# Recognition of an ACB domain surface by a helical minibinder

The surface covered by this binder was a mixed one: helices rich in lysine, arginine and glutamate, beside a loop that exposed a cysteine, a lysine and a tryptophan in a row. It belonged to an ACB domain-containing protein from Spiruromorpha, and the sequence studied may be one domain of it. ACB domains are best known for binding acyl-CoA. The binder was a minibinder of 91 residues. Every structure and every effect described here was computed from predicted models of the interface, and none has been confirmed by experiment.

Target sequence: MNFDIAAEEMRRLDGEPNENEKLQLYGLYKQAIHGDIPSIEDYPKPSDNNQWNLRKYNAWIRNKGKDRQQCEEEYVQIAEEMIKKYGRKIIRCKWNSEVWTVDY

Starting binder sequence: SELVEELDRLVRRANRLKRRIRRARDPNPYVRELISVAHRIKEVAERLEERGDEEDEEEAEEAKRYYEFLIQYIRQQSYDVDPDVMELLDQ

In the starting model, the binder met the target through its first helix, the loop after it, its third helix and the loop that followed. Binder Leu7, Val11, Glu59, Glu62, Ala63 and Tyr66 gathered around the target's Trp95. Binder Tyr73 and Gln76 lay on the target's Arg11, and binder Tyr79 and Asp80 reached the target's Lys22, Tyr26, Lys30 and Lys56. Each mutant below was compared with the parent sequence, meaning the best design up to that point.

## The third helix and the loop after it

Introduce p.Ala63Gln, p.Asp80Tyr and p.Asp82Glu together, and what you got was a large predicted decline in binding. The parent sequence was kept. Ala63 had packed on the target's Trp95, and Asp80 had packed on Tyr26 and formed salt bridges with Lys30 and Lys56, while Asp82 made only slight contact with Asn53. The model gave no reliable placement for the mutant, so its new contacts are unknown. Gln63 and Tyr80 were much bulkier than the residues they replaced, and crowding may have contributed.

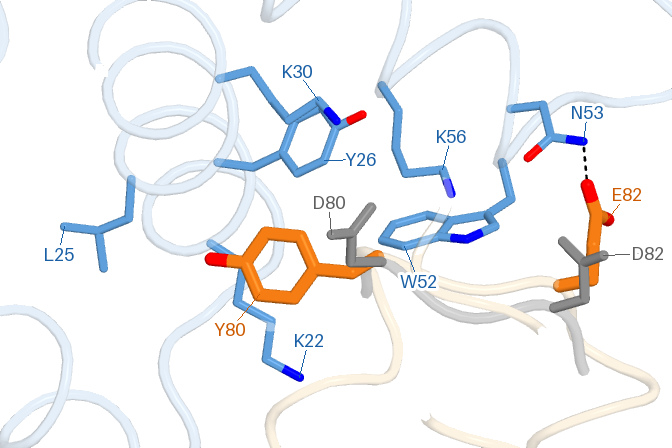
Close-up of p.Asp80Tyr and p.Asp82Glu, with old side chains gray, new ones orange and target residues, including Tyr26, Lys30, Asn53 and Lys56, blue. The close-ups each come from a single predicted structure, whose polar contacts are dashed; some don't hold up in repeat predictions, and the text doesn't count them.

What p.Glu62Met with p.Tyr73Phe produced, where the target was concerned, was weaker predicted binding, and the parent sequence stayed in place. Glu62 had packed on the target's Cys93, Lys94 and Trp95, and its side chain had hydrogen-bonded to the backbone of Lys94. Met62 kept the packing but lost that bond. Phe73 still lay on Arg11, as Tyr73 had. Binder Lys18 gained a salt bridge with Glu98, while Ala63 and Glu68 lost their packing. These mixed changes did not clearly explain the decline.

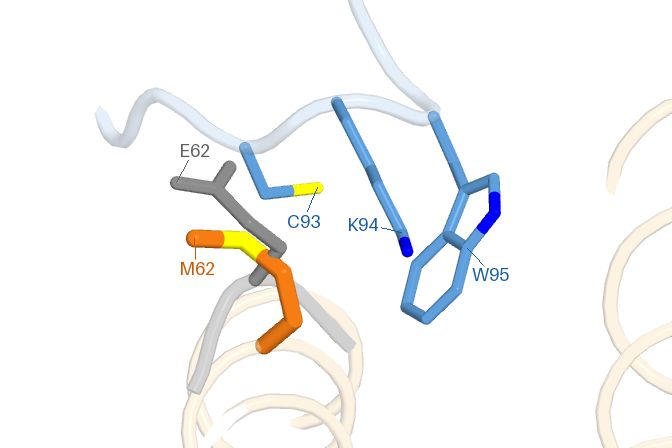
Close-up of p.Glu62Met against target residues Cys93, Lys94 and Trp95.

Introducing p.Glu59Gln, p.Glu62Gln and p.Tyr66Ile was predicted to lower binding to the target by a wide margin, so none was carried forward. Glu59 had held Lys94 in a salt bridge and packed on Trp95; Glu62 had touched the same stretch; Tyr66 had packed on Cys93 and Trp95. The mutant's pose was too uncertain to show what replaced these contacts. Isoleucine has no aromatic ring to set against a tryptophan, which may be part of the reason.

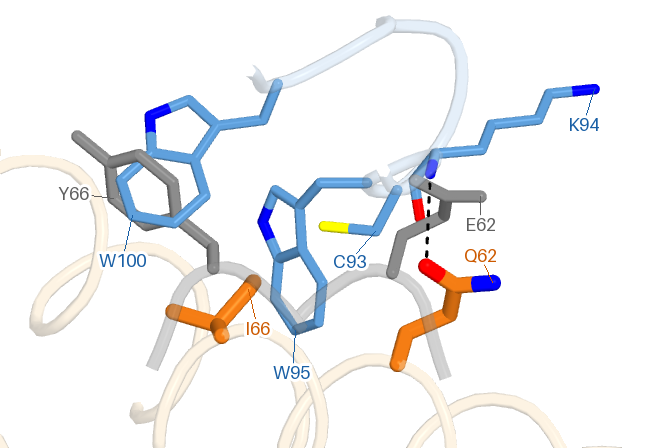
Close-up of p.Glu62Gln and p.Tyr66Ile near target residues Cys93, Lys94 and Trp95.

## Around the target's Arg11 and Glu8

Annotation // p.Tyr73Arg with p.Gln76Met // probably a better binder, by prediction. Both substitutions entered the parent sequence. Tyr73 and Gln76 had each packed on the target's Arg11. Arg73 still did so, despite the like charge, and added a salt bridge with Glu8. Met76 covered Arg11 and reached Leu13 as well. A nonpolar side chain suits a leucine, so Met76 plausibly helped, but the pair was not separated.

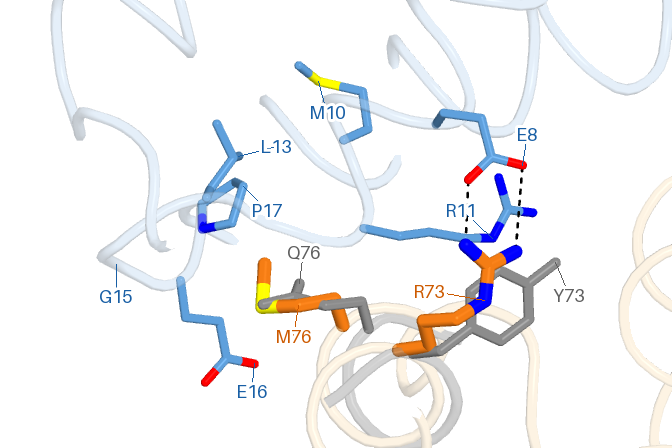
Close-up of p.Gln76Met and p.Tyr73Arg near target residues Glu8, Arg11 and Leu13.

Here p.Lys18Val and p.Arg22Gln were examined. Binding to the target was predicted to be essentially unaffected by them, and the parent sequence was retained. Lys18 had only grazed Val99, and Val18 had no steady contact at all. Arg22 had formed salt bridges with the target's Asp4 and Glu8 while sitting near the like-charged Arg11. Gln22 lost the salt bridges, but the backbone at this position still hydrogen-bonded to Tyr29. That surviving bond does not depend on side-chain charge, which may explain the tolerance.

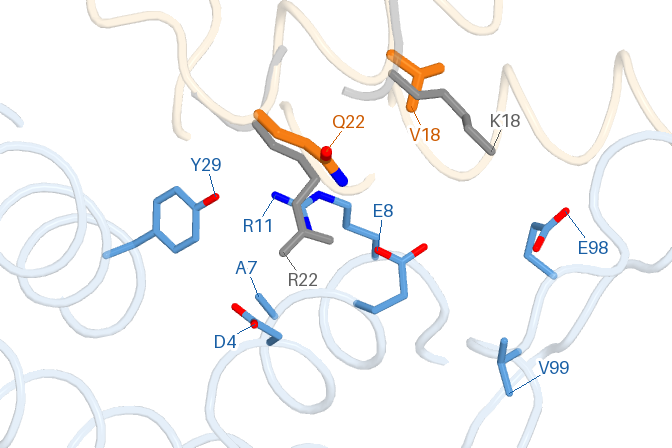
Close-up of p.Arg22Gln and p.Lys18Val near target residues Glu8, Arg11, Tyr29 and Val99.

## Facing the target's Lys94 and Trp95

Introduce p.Arg25Val, p.Glu59Gln and p.Phe69Leu, and what you got was a predicted decline in binding; the parent sequence stood. Val25 kept the backbone hydrogen bond to the target's Lys30 and newly packed on His34. Gln59 exchanged a salt bridge with Lys94 for a hydrogen bond and no longer packed on Trp95. Leu69 held on to Ile91 and Asn96 but lost Val99. The missing negative charge opposite Lys94 may have mattered, though three changes were mixed here.

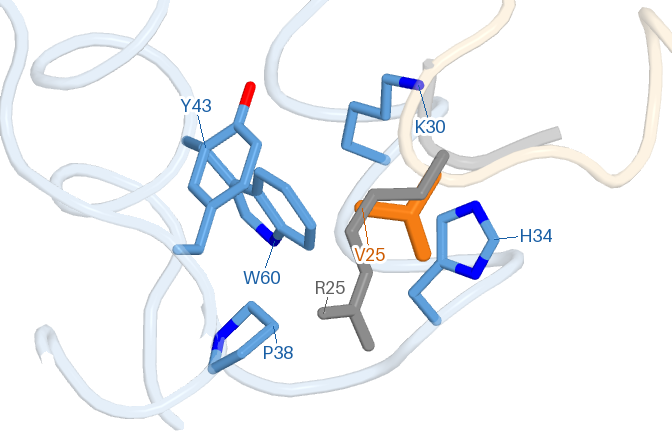
Close-up of p.Arg25Val near target residues Lys30, His34 and Tyr43.

What p.Leu7Lys, p.Glu62Asp and p.Gln77Trp produced, where the target was concerned, was much weaker predicted binding, and all three were set aside. Leu7 had packed on Trp95. Lys7 still did, but it brought a positive charge close to the target's Lys94, and repulsion there is a likely contributor. Asp62 formed a salt bridge with Lys94 yet lost Cys93 and the bond to the Lys94 backbone. Trp77 packed on Arg11, where Gln77 had hydrogen-bonded. Binder Arg22 also lost its salt bridge with Glu8.

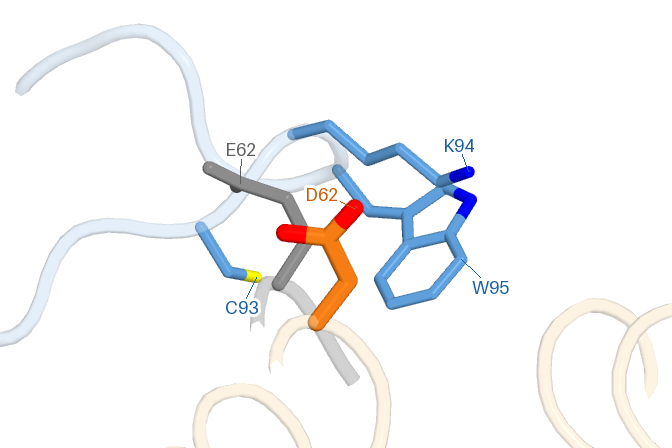
Close-up of p.Glu62Asp against target residues Cys93, Lys94 and Trp95.

Introducing p.Gln72Ser and p.Arg73Lys was predicted to lower binding to the target severely, and the parent sequence was left as it was. Gln72 had packed on the target's Arg12 and Ile91, and its side chain had hydrogen-bonded to the backbone of Lys89. Ser72 made only faint contact with Arg11 and Ile91. Lys73, by contrast, kept both the salt bridge with Glu8 and the packing on Arg11. The short serine probably could not span the gap, although Lys73 was not tested without it.

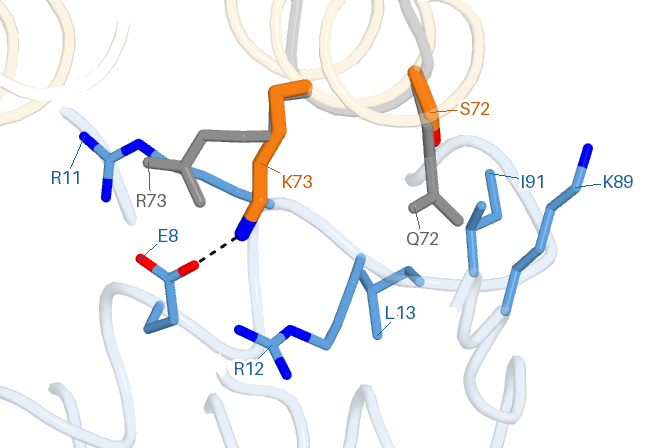
Close-up of p.Arg73Lys and p.Gln72Ser near target residues Glu8, Arg11, Arg12, Lys89 and Ile91.

Annotation // p.Lys18Arg, p.Arg25Ile and p.Glu62Asn // probably a neutral change, by prediction. None was adopted. Arg18 formed a salt bridge with the target's Glu98, where Lys18 had barely met Val99. Ile25 kept its backbone bond to Lys30 and packed on His34 and Tyr43. Asn62 still hydrogen-bonded to the backbone of Lys94 and packed on Lys94 and Trp95, but gave up Cys93. Binder Gln77 lost its hydrogen bond to Arg11. Gains and losses may simply have balanced.

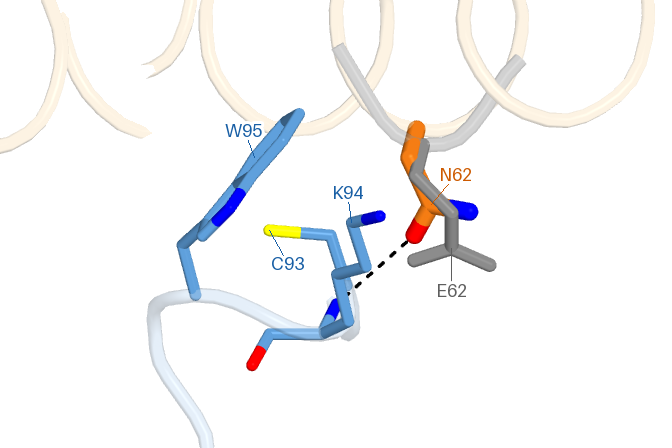
Close-up of p.Glu62Asn against target residues Cys93, Lys94 and Trp95.

Here p.Arg22Lys, p.Tyr66Phe and p.Arg73Tyr were examined. Binding to the target was predicted to be about the same with them, and the parent sequence did not change. Lys22 kept the salt bridge with Glu8 and the backbone bond to Tyr29, but lost Asp4. Phe66 packed on Cys93 and Trp95 just as Tyr66 had. Tyr73 gave up the salt bridge with Glu8 and hydrogen-bonded to Arg11 instead. The preserved positive charge at 22 and aromatic ring at 66 fit the small effect.

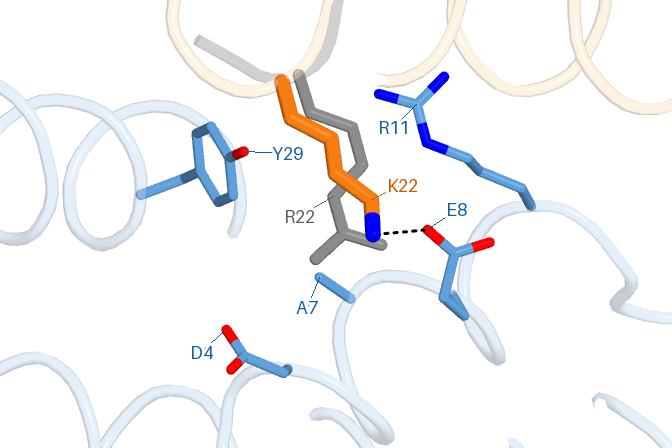
Close-up of p.Arg22Lys near target residues Asp4, Glu8, Arg11 and Tyr29.

## From the target's Ile91 across to Lys22

Introduce p.Phe69Met, p.Gln77Lys and p.Tyr79Arg, and what you got was a steep predicted decline in binding. The parent sequence held. Phe69 had packed on the target's Ile91, Asn96 and Val99; Gln77 had hydrogen-bonded to Arg11; Tyr79 had packed on Lys22 and Tyr26. The mutant could not be placed with confidence. Lys77 and Arg79 added positive charge beside an arginine and a lysine, so repulsion is a reasonable inference.

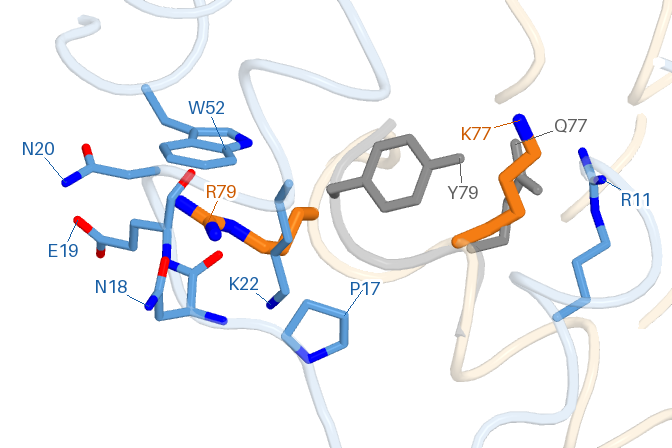
Close-up of p.Tyr79Arg and p.Gln77Lys, laid onto the earlier design's pose, near target residues Arg11, Lys22 and Trp52.

What p.Glu59Met, p.Glu68Arg and p.Gln72Asn produced, where the target was concerned, was weaker predicted binding, and the parent sequence remained. Met59 packed on Trp95 but, being uncharged, could not keep the salt bridge with Lys94, a plausible cost. Arg68 touched Ile91 as lightly as Glu68 had. Asn72, shorter than Gln72, left only slight contacts with Arg11, Lys89 and Ile91 and lost the bond to the Lys89 backbone. The decline cannot be divided among them.

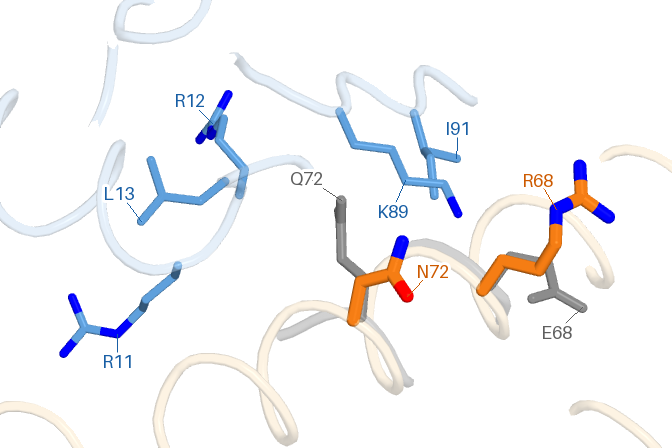
Close-up of p.Gln72Asn and p.Glu68Arg near target residues Arg11, Arg12, Lys89 and Ile91.

Introducing p.Phe69Leu, p.Arg73Leu and p.Asp82Glu was predicted to lower binding to the target, and the parent sequence was kept. Leu69 again packed on Ile91 and Asn96 without reaching Val99. Leu73 still lay on Arg11 but had no charge to offer Glu8. Glu82 gained a hydrogen bond to Asn53, where Asp82 had made little contact. The smaller, nonaromatic side chain at 69 may have filled its site less well.

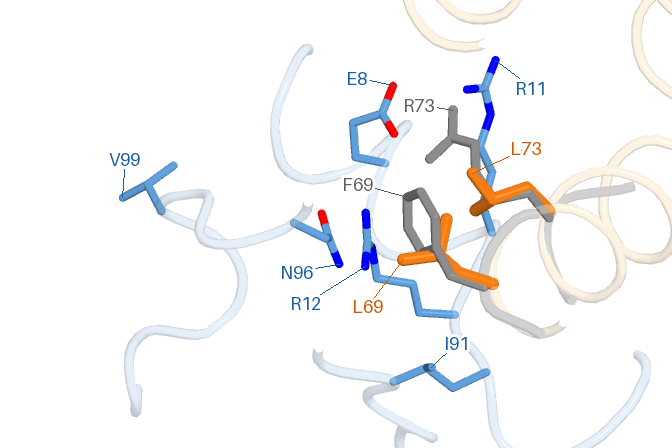
Close-up of p.Phe69Leu and p.Arg73Leu near target residues Glu8, Arg11, Ile91, Asn96 and Val99.

Annotation // p.Arg22His with p.Met76Glu // probably a much worse binder, by prediction. Neither went forward. Arg22 had paired with the target's Asp4 and Glu8, and Met76 had packed on Arg11 and Leu13. No dependable pose was obtained, so the replacement contacts cannot be described. A charged glutamate is a poor match for Leu13, which may have counted against it, but His22 changed at the same time.

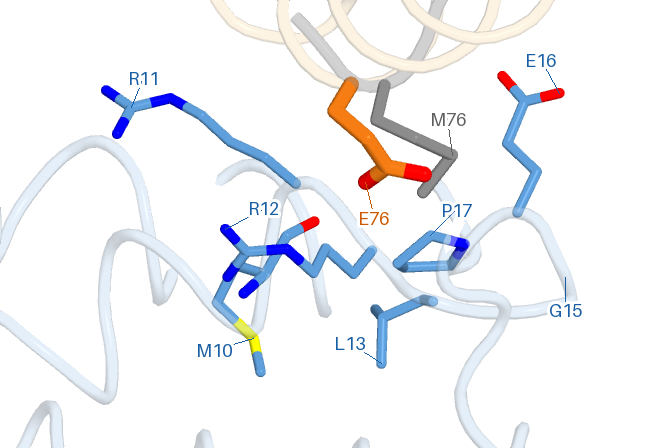
Close-up of p.Met76Glu near target residues Arg11, Leu13 and Glu16.

Here p.Arg22Asp and p.Glu62Ala were examined. Binding to the target was predicted to be nearly unchanged by them, and the parent sequence stayed. Asp22 reversed the charge: it sat near the like-charged Glu8 but formed a salt bridge with Arg11, and its backbone still bonded to Tyr29. Ala62 kept only the packing on Trp95. Binder Lys18 gained a salt bridge with Glu98. The new pairing with Arg11 may have offset the repulsion from Glu8.

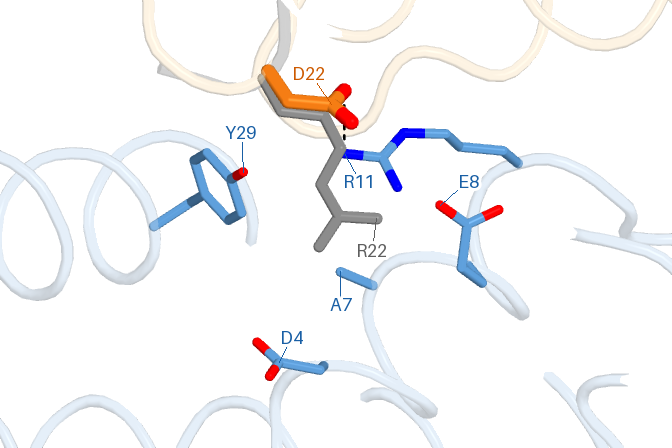
Close-up of p.Arg22Asp near target residues Asp4, Glu8, Arg11 and Tyr29.

## The first loop, the third helix and the target's Lys30

Introduce p.Arg22Lys, p.Glu62Asn and p.Asp80Gly, and what you got was a predicted improvement in binding. All three joined the parent sequence. Lys22 kept Glu8 and the backbone bond to Tyr29, and packed on Arg11. Asn62 kept its bond to the Lys94 backbone. Gly80 lost the packing on Tyr26 and the salt bridge with Lys30, but its backbone hydrogen-bonded to Lys56. Lys18 also gained a salt bridge with Glu98. Lys22 and Asn62 had appeared in earlier neutral mutants, yet Gly80 was never tested alone, so the gain belongs to the set.

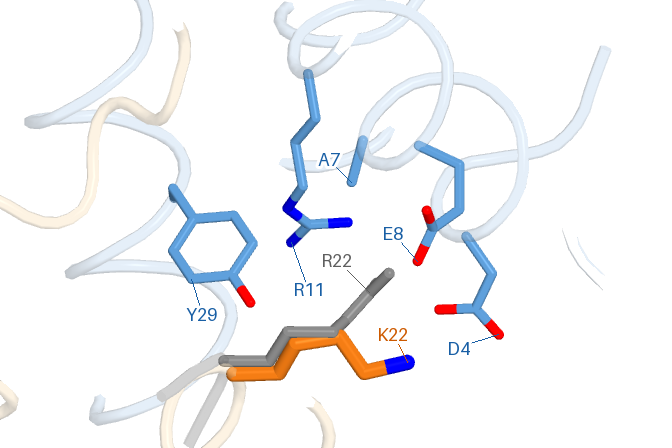
Close-up of p.Arg22Lys near target residues Asp4, Glu8, Arg11 and Tyr29.

What p.Arg25Ile, p.Asn62Glu and p.Arg73Tyr produced, where the target was concerned, was weaker predicted binding, and the parent sequence was unchanged. Ile25 kept the backbone bond to Lys30 and the packing on His34, exchanging Trp60 for Tyr43. Glu62 recovered Cys93. Tyr73 lay on Arg11 but lost the salt bridge with Glu8, and Phe69 no longer packed on Val99. The contacts did not single out one cause.

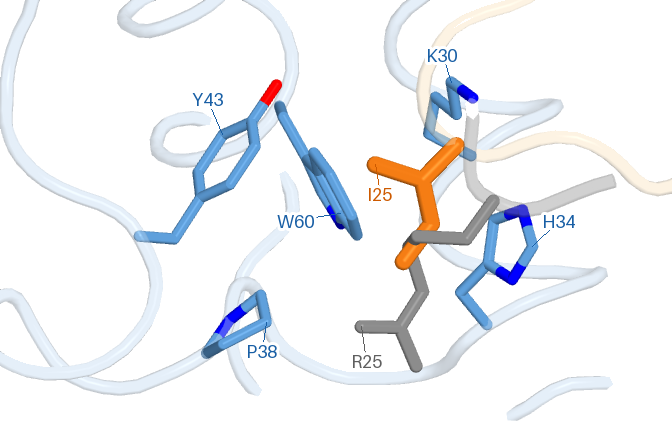
Close-up of p.Arg25Ile near target residues Lys30, His34, Tyr43 and Trp60.

Introducing p.Lys18Arg, p.Arg25Ile and p.Gln72His was predicted to raise binding to the target, and all three were carried forward. Arg18 preserved the salt bridge with Glu98. Ile25 kept Lys30 and His34 but lost Trp60. His72 packed on Arg12 and Lys89, and its side chain hydrogen-bonded to the backbone of Leu13 instead of Lys89. Histidine is polar and large enough to do both, which may have helped, though its share of the gain is unknown.

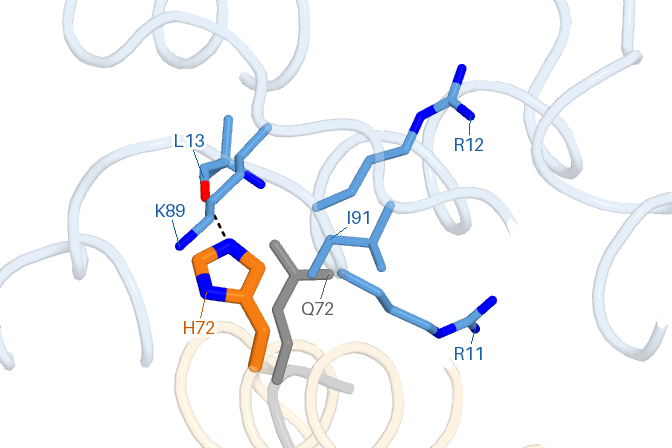
Close-up of p.Gln72His near target residues Arg12, Leu13, Lys89 and Ile91.

Annotation // p.Leu7Asp, p.Tyr66Trp and p.Tyr79Glu // probably a far worse binder, by prediction. The parent sequence was retained. Leu7 and Tyr66 had both packed on the target's Trp95, Tyr66 also on Cys93, and Tyr79 had packed on Arg11 and Tyr29 with a hydrogen bond to Arg11. The model could not settle the mutant's position. Replacing a nonpolar leucine with a charged aspartate beside a tryptophan was probably unfavorable.

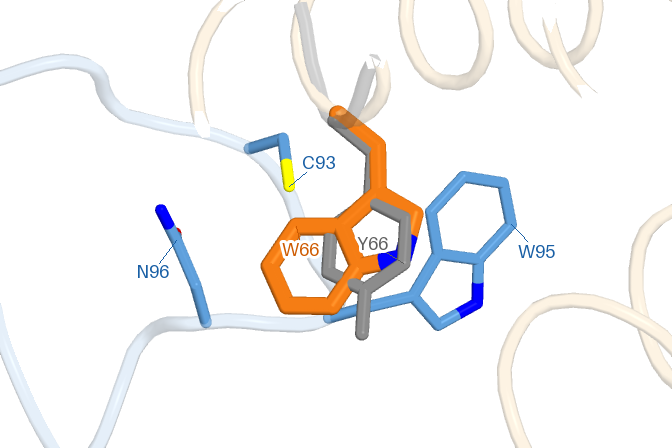
Close-up of p.Tyr66Trp, laid onto the earlier design's pose, near target residues Cys93, Trp95 and Asn96.

The parent sequence at this point was the best design overall, predicted to bind far better than the starting one. It carried p.Lys18Arg, p.Arg22Lys, p.Arg25Ile, p.Glu62Asn, p.Gln72His, p.Tyr73Arg, p.Gln76Met and p.Asp80Gly.

Final binder sequence: SELVEELDRLVRRANRLRRRIKRAIDPNPYVRELISVAHRIKEVAERLEERGDEEDEEEAENAKRYYEFLIHRIRMQSYGVDPDVMELLDQ

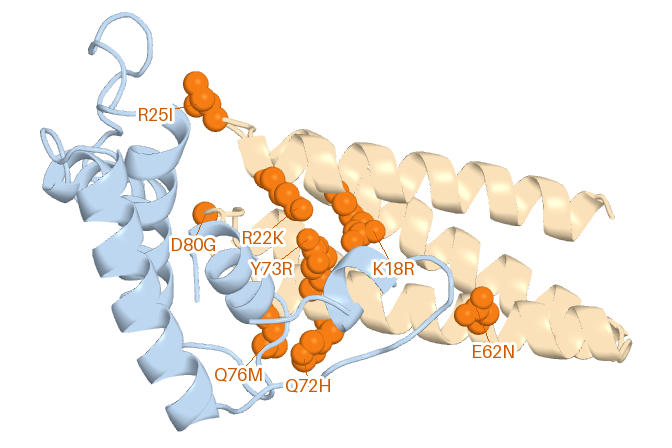
The whole final complex, with the target pale blue, the binder pale orange and the side chains that differ from the start shown as orange spheres.

## What this target wants from a binder

The predictions favored a nonpolar and aromatic group around the target's Trp95. Binder Leu7 and Tyr66 carried much of it: both charged replacements at 7 came with large losses, and at 66 phenylalanine was tolerated while isoleucine and tryptophan were not, always in company with other changes. Phe69 also looked worth keeping, since leucine and methionine appeared only in weaker mutants. Glu59 suited Lys94, and both glutamine and methionine there accompanied declines.

On the Arg11 side, the predictions favored a nonpolar Met76 and a side chain at 72 that was polar and long enough to reach the target; histidine served, while serine and asparagine lost contact. Arg73 was part of a gain, but lysine kept its contacts in a much weaker mutant, so its value is less certain. Position 22 tolerated several side chains, perhaps because its backbone made a lasting bond. Asn62, Arg18, Ile25 and Gly80 were compatible with improvement without being proven causes. The predictions advised against extra positive charge at 7, 77 or 79, acidic residues at 7, 76 or 79, and bulk at 63 or 80. Because substitutions were always combined, each of these lessons remains an inference.